# Side-chain swaps in a minibinder against a putative villin headpiece domain

The target is a putative villin headpiece domain from the marine cyanobacterium Prochlorococcus.

Target sequence: MSFKISKIFAIPLIFSSFLFDANNEFNKVNANIKNSPANKNDLDLYHGMGVSFLCNATRKGFDLDFPKTLNVASATFASVVSQKHGGKIIEKKKEQKVDMKQLQFIASLQLVESALQVCPNNVPEKIEKQFKIETERLKKLQGL

Its site is mostly helical, with adjoining loops, and mixes aromatic and aliphatic side chains with asparagines, threonines and lysines. The binder is a helical miniprotein of 69 residues.

Starting sequence: MSSKTDLAVILALNALWMVRALSQGKSDEEIEELKEAYIEKLEKLKKDESEENKKIIDEVISAIKKIGD

The predicted pose of the binder on its target:
């Protein structure tokens, strides 16, 4: 994970709020469960599941729309952190409560990064260009 | 795929991921409750779908039923 979630201050919304809201309503199961913060192993597991879903759903012959599938996959990553971990992440013993839209945005960048490694032919050129632009913007904001 | 039916398929396929992720570390009883909840969501999602999409959603339901076996 090349970006620190806590340093993301303002990110332009590049995803449909309709898909985010529809996905969250569909996945709503346990609003009041107390859960431990998500650690790196948890986040890596959810990321891996998201990459598998994204690459398989958009493969040649099945052809689900990559931008819509990416939006759902990243929203689901945020939803798992919210429902299973109370919206909290822990990195090297430092607990952070995370904004779900910021988390969705970071998850989407990581998913595209991995999809470019795992299923490069599934990733539309427009999405790859947008990923590069947003990644460079984040590097400048974080002083990298 | 730009229609509501395309979104239903995407959400259904995503439900399998949700059940697997949420079930990690849960008891057998908790896993079965989770499976039942998502199967109910998928049955409702299916009602307004084409026969082709219903078949896909049914395959997802079948896969969810096998989680924890």
């Amino acid at each position: 994970m090349s970006f620190k979630i806590s340093k993301i201050f303002a990110i332009p919304l590049i995803f449909s709020s309709f898909l985010f809201d529809a996905n969250n309503e569909f996945n709503k199961v346990n609003a009041n469960i107390k859960n431990s913060p998500a650690n790196k192993n948890d986040l890596d597991l959810y990321h891996g599941m998201g990459v598998s879903f994204l690459c398989n759903a958009t493969r040649k012959g099945f052809d689900l729309d990559f931008p819509k599938t990416l939006n759902v996959a990243s929203a689901t990553f945020a939803s798992v952190v919210s429902q299973k971990h109370g919206g909290k992440i822990i990195e090297k013993k430092k607990e952070q409560k995370v904004d779900m839209k910021q988390l969705q945005f970071i998850a989407s960048l990581q998913l595209v990064e991995s999809a470019l490694q795992v299923c490069p032919n599934n990733v539309p050129e427009k999405i790859e260009k947008q990923f590069k632009i947003e990644t460079e913007r984040l590097k400048k904001l974080q002083g990298l | 795929m730009s229609s509501k039916t395309d979104l239903a398929v995407i959400l259904a396929l995503n439900a399998l991921w949700m059940v697997r992720a949420l079930s990690q570390g849960k008891s057998d009883e908790e896993i079965e409750e989770l499976k039942e909840a998502y199967i109910e969501k998928l049955e409702k999602l299916k009602k307004d779908e084409s026969e082709e999409n219903k078949k896909i959603i049914d395959e997802v339901i079948s896969a969810i039923k096998k989680i924890g076996d």

At the outset, binder helix 1 lies against target residues including Y46, F53, V72, T76 and V80, while helix 2 meets the target's F26 to V29. All structures and binding outcomes here are computed, and none is measured. Each round makes its swaps in the parent, meaning the best design so far, and is compared with it.

## Round 1: N14Q and Y38Q

With N14Q in helix 1 and Y38Q in helix 2, predicted affinity decreases. In the parent, N14 hydrogen-bonds to target T76, while Y38 rests against target F26 and V29 and hydrogen-bonds to target N27. Glutamine pushes the first amide farther out and removes the aromatic ring. Either could spoil the fit, but the variant cannot be placed reliably on the target.

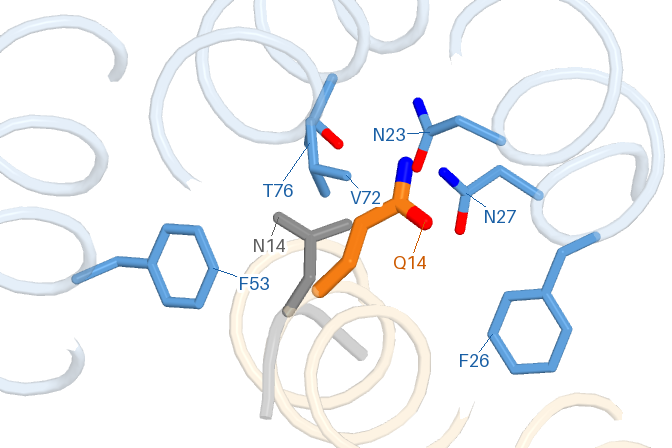
N14Q overlaid on the parent's pose, with the old side chain gray, the new one orange, and target residues including F53, V72 and T76 blue. In every panel, a dashed line is a polar contact in that particular model; the text counts only contacts that most of the models share.

## Round 2: R20K and A21S

The helix 1 pair R20K and A21S is disfavored by the calculation. The parent's R20 only grazes target M49, whereas A21 tucks its methyl group against target Y46 and V80. Lysine keeps the charge, but serine brings a hydroxyl into largely nonpolar surroundings. That may be costly, although the new contacts are uncertain.

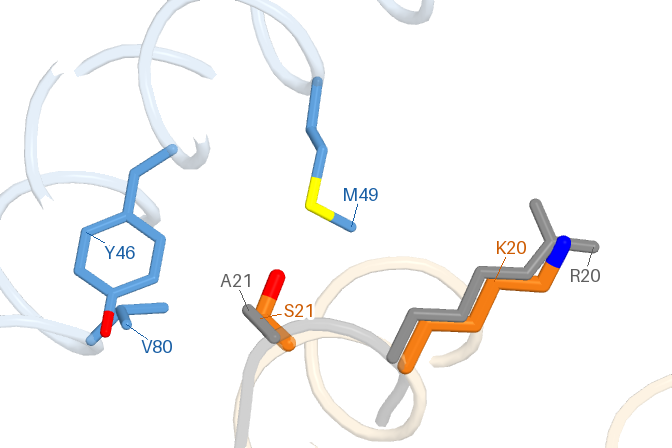
A21S and R20K beside target Y46, M49 and V80.

## Round 3: L13I and A21V

Combining L13I and A21V in helix 1 gives a poorer predicted binder. L13 originally meets the rings of target F53 and F62. Both replacements branch at the beta carbon, adding bulk near the backbone and suiting a helix less well. With no dependable model of the complex, this remains only a possible cause.

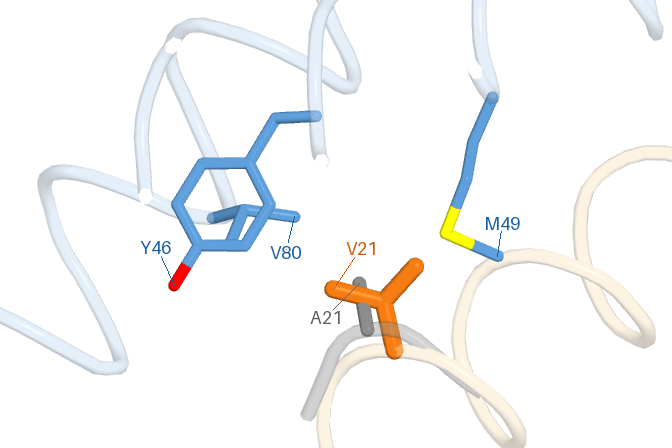
A21V with target Y46, M49 and V80.

## Round 4: I10F and Y38W

A design carrying I10F in helix 1 and Y38W in helix 2 is less likely to bind, by the model. The parent's I10 fits among target L64, K68, T69 and V72. Phenylalanine may be too large there, and tryptophan lacks the hydroxyl that Y38 offers near target N27. Where the new rings settle is unresolved.

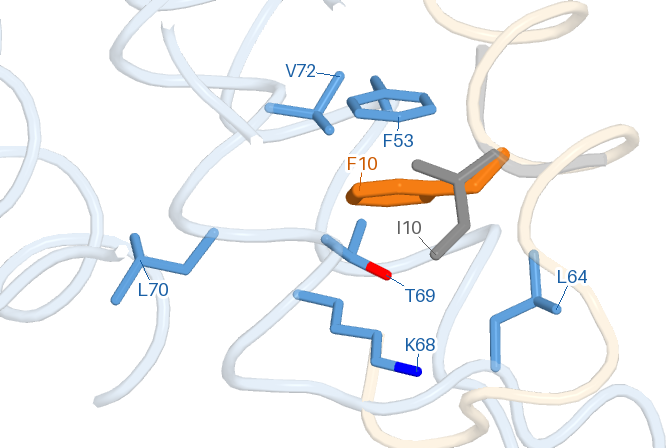
I10F overlaid on the parent's pose, near target L64, K68, T69 and V72.

## Round 5: L13R and L22G

L13R and L22G, both in helix 1, are strongly disfavored by the calculation. Arginine puts a charge where leucine met target F53 and F62. Glycine could in principle keep L22's backbone hydrogen bond with target K84, but it tends to loosen helices. Both are plausible costs, though no reliable binding arrangement emerges.

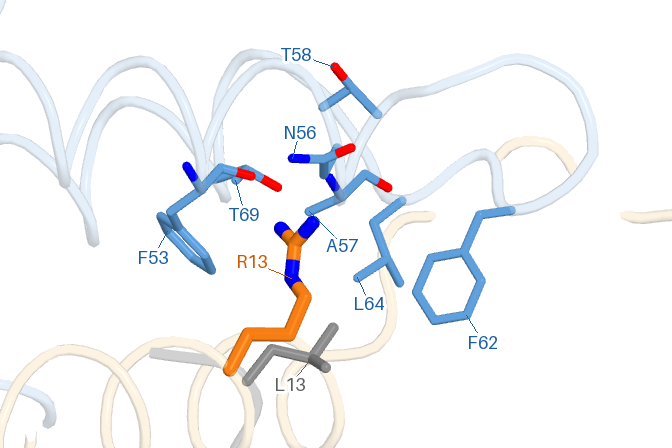
L13R among target F53, A57, F62 and L64.

## Round 6: M1D and L13M

With M1D at the amino terminus and L13M in helix 1, predicted affinity increases. M1 lay against target L64, while D1 has no lasting partner. M13 keeps leucine's contacts with target F53 and F62 and also reaches target A57, suggesting that a flexible, unbranched chain suits this patch. The effects cannot be separated, and both swaps enter the parent.

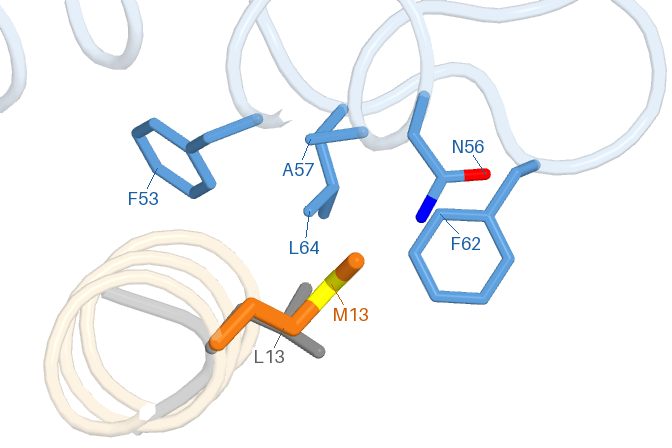
L13M beside target F53, A57 and F62.

## Round 7: W17Y and L22M

The helix 1 swaps W17Y and L22M yield a much better predicted binder. Like tryptophan, Y17 lies against target M49, G50, F53 and T76. It also reaches target A73 and trades packing against target Y46 for a hydrogen bond to that residue's backbone. M22 retains the backbone hydrogen bond with target K84 and adds packing against target V80, Q83 and K84.

Elsewhere, binder N14 gains hydrogen bonds to target N23 and N27, and binder R20 settles against target M49, although Y38 loses a hydrogen bond to target N27. A well-placed hydroxyl and wider nonpolar coverage may both contribute. Both swaps are carried forward.

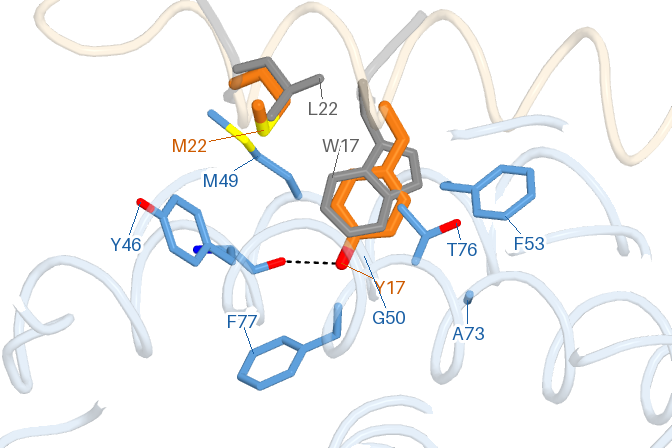
W17Y and L22M, with target Y46, M49, G50, F53, A73 and T76.

## Round 8: A15S and K26R

Adding A15S in helix 1 and K26R in the following loop makes a design that outperforms the parent in silico. Position 15 only brushes target F26, before and after. R26 lies against target K84 as lysine did, with the positive charges close together. Binder Y38 regains its hydrogen bond to target N27 but loses packing there. These contacts do not clearly explain the gain. The variant becomes the parent.

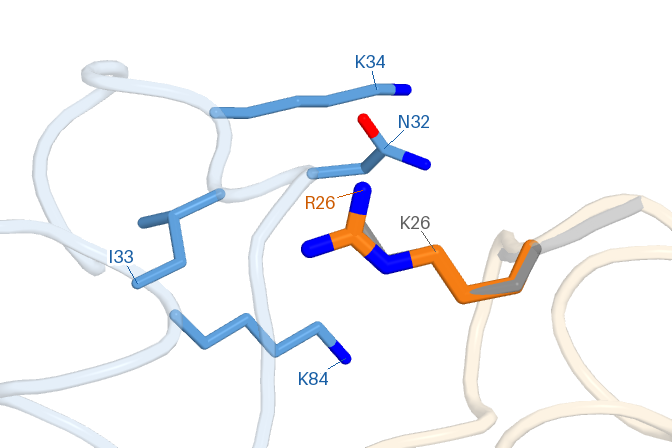
K26R near target N32, I33, K34 and K84.

## Round 9: A21V and L34K

After A21V in helix 1 and L34K in helix 2, predicted affinity decreases sharply. V21 adds target M49 to alanine's contacts, while binder K34 gives up leucine's hold on target V29. The binder shifts, and helix 1 loses contacts with target L19 and N23. Valine may wedge the helix out of place, and lysine probably suits the nonpolar contact poorly.

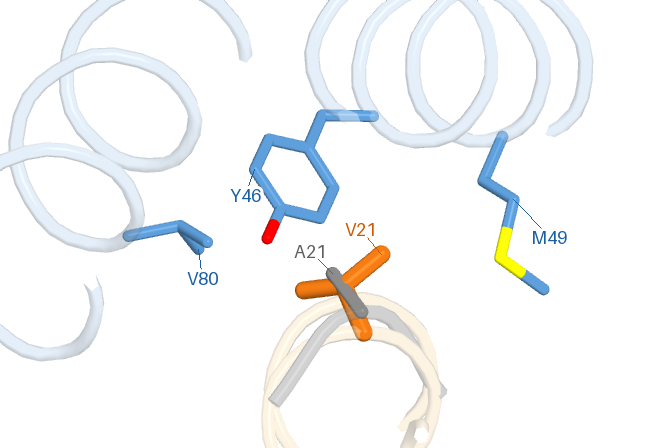
A21V against target Y46, M49 and V80.

## Round 10: A21I and K41L

A21I in helix 1 with K41L in helix 2 leaves the design far less likely to bind, by the model. The parent's K41 hydrogen-bonds to the backbone of target F26 and K28, which a leucine side chain cannot do. Isoleucine may also crowd alanine's place beside target Y46 and V80. The variant's own placement is too uncertain to interpret.

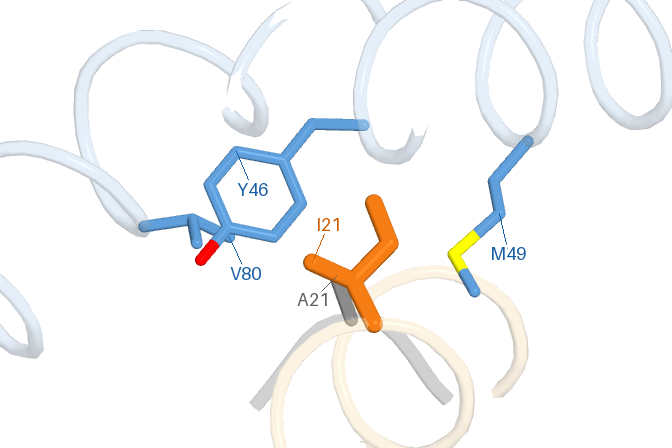
A21I overlaid on the parent's pose, with target Y46, M49 and V80.

## Round 11: M18I and A21I

The calculation strongly disfavors M18I with A21I in helix 1. I18 still touches target N27 and T76 but lacks methionine's reach to target V80. I21 adds target M49, yet binder Y17 loses target A73, and binder M22 loses its backbone hydrogen bond with target K84. As in round 9, extra bulk at position 21 may disturb contacts elsewhere.

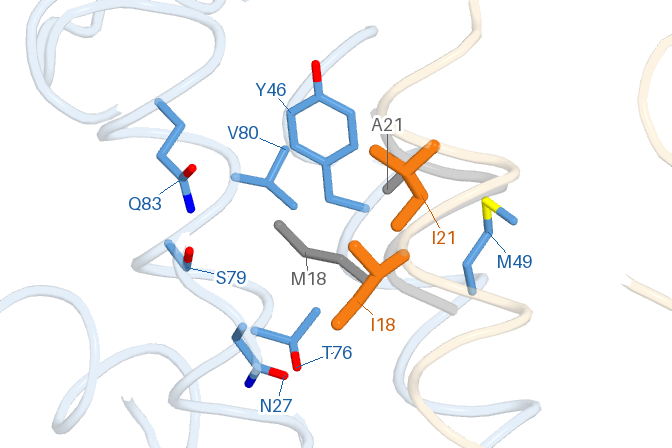
A21I and M18I among target N27, Y46, M49, T76 and V80.

## Round 12: M13S and Y38H

M13S in helix 1 and Y38H in helix 2 produce a much poorer predicted binder. Serine scarcely reaches the target's F53 and F62, which methionine covered along with A57. Histidine only skims target F26, N27 and V29 and loses tyrosine's hydrogen bonds. Both side chains seem too short for their sites.

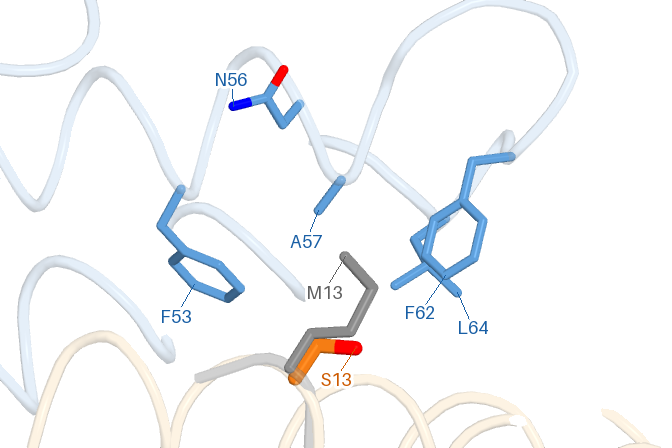
M13S with target F53, A57, F62 and L64.

## Round 13: M13F and Y17F

Carrying M13F and Y17F in helix 1, the variant underperforms in silico. F13 meets target F53 and F62 but misses A57. F17 preserves tyrosine's packing but has no hydroxyl to bond with the backbone of target Y46. That bond may therefore matter, though the simultaneous change at position 13 prevents a clean test.

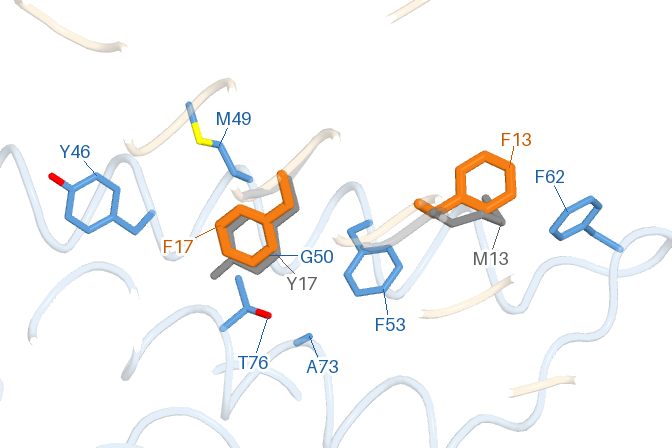
Y17F and M13F beside target Y46, M49, F53 and F62.

## Round 14: S15N and L34V

When S15N in helix 1 joins L34V in helix 2, predicted affinity decreases steeply. N15 presses against target F26, which serine only brushed, while the shorter V34 loses target V29. Helix 1 also loses contacts with target L19 and N23. Those losses accompanied L34K too, hinting that L34 helps seat the binder.

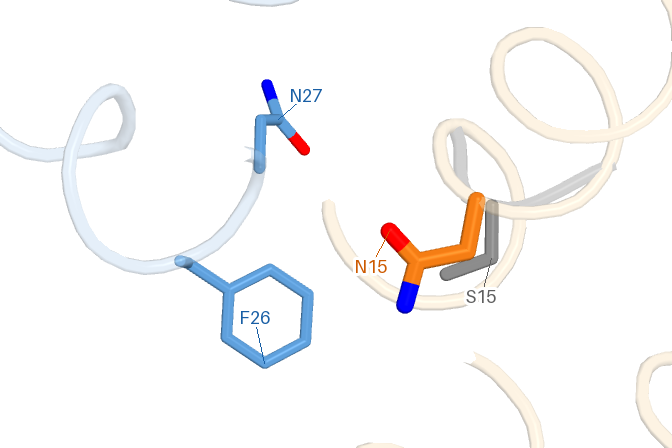
S15N next to target F26 and N27.

## Round 15: M22S and Y38T

M22S in helix 1 and Y38T in helix 2 make binding less likely, by the model. S22 keeps the backbone hydrogen bond with target K84 but gives up packing against target V80 and K84. T38 merely grazes target V29, with none of tyrosine's hydrogen bonds to target N27. A hydroxyl on a short side chain apparently cannot stand in for one on a ring.

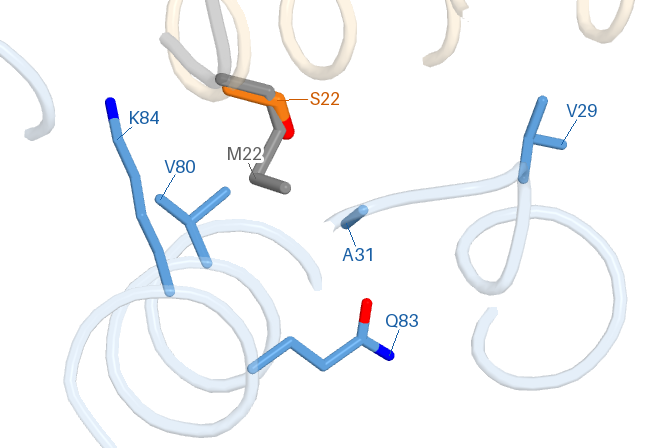
M22S near target V80, Q83 and K84.

## Round 16: R20Y and E30M

The variant with R20Y in helix 1 and E30M in helix 2 underperforms by a wide margin in silico. Y20 touches target M49 as arginine did, and M30 rests on target I33, whereas glutamate only skimmed target N32. Binder N14 loses its hydrogen bond to target N23. The contacts hardly explain so large a drop, though replacing charged residues with hydrophobic ones may contribute.

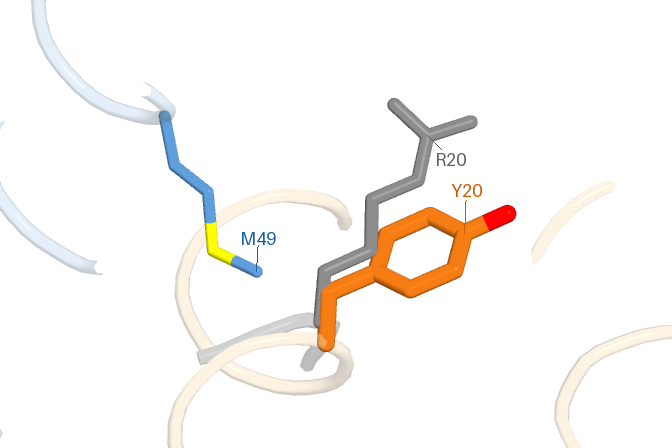
R20Y beside target M49.

## Round 17: L11I and M13I

Together, L11I and M13I in helix 1 give a far poorer predicted binder. I11 keeps target F26 but loses target N23, and I13 loses target A57. Binder V9 and I56 also part from target F62. Isoleucine preserves hydrophobicity at both positions, so shape is the likelier problem.

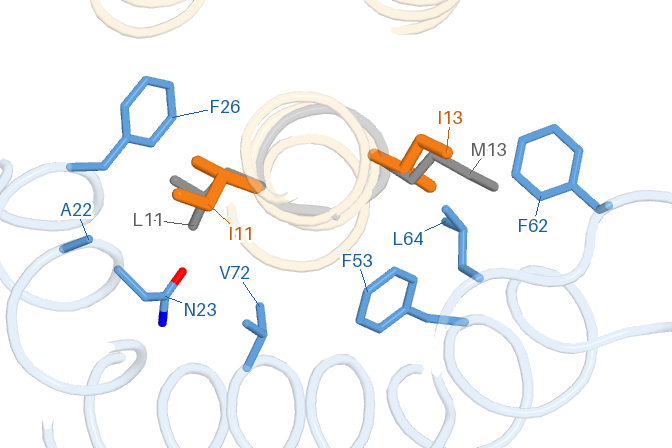
M13I and L11I with target N23, F26, F53 and F62.

## The resulting design

The best design comes from round 8 and carries M1D, L13M, A15S, W17Y, L22M and K26R. It is a much better predicted binder than the start, with a confidently modelled interface.

Final sequence: DSSKTDLAVILAMNSLYMVRAMSQGRSDEEIEELKEAYIEKLEKLKKDESEENKKIIDEVISAIKKIGD

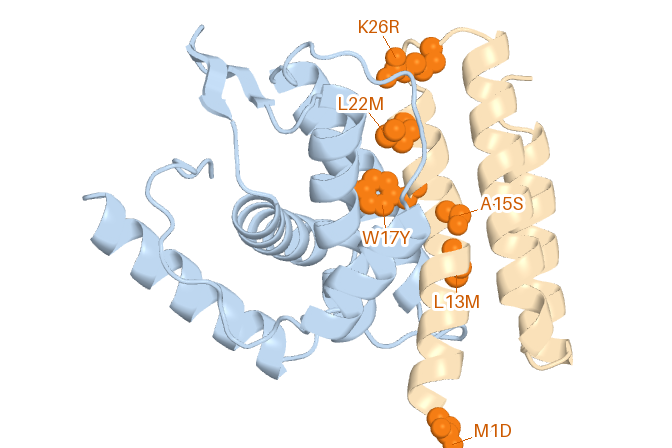
The whole final complex, with the target pale blue, the binder pale orange, and side chains that differ from the start as orange spheres.

## What this target wants from a binder

Because the swaps come in pairs, preferences at single positions are inferences. Binder helix 1 carries most of the interface. Here the predictions favor flexible, nonpolar methionine at position 13, reaching target F53, A57 and F62, and at position 22, covering target V80 and K84. At position 17 they favor tyrosine, which combines ring packing with a hydrogen bond to the backbone of target Y46. They also favor keeping small A21, polar N14, charged R20 and nonpolar I10, L11 and M18.

On binder helix 2, the favored set is L34 against target V29, aromatic Y38 bonding to target N27, and K41 donating hydrogen bonds to the target backbone.

The predictions disfavor designs with a larger or polar residue at position 21, a charged, short, beta-branched or aromatic one at position 13, or any tested replacement for L34 or Y38. An added local contact is not enough, and the favored designs extend their reach while keeping both helices seated.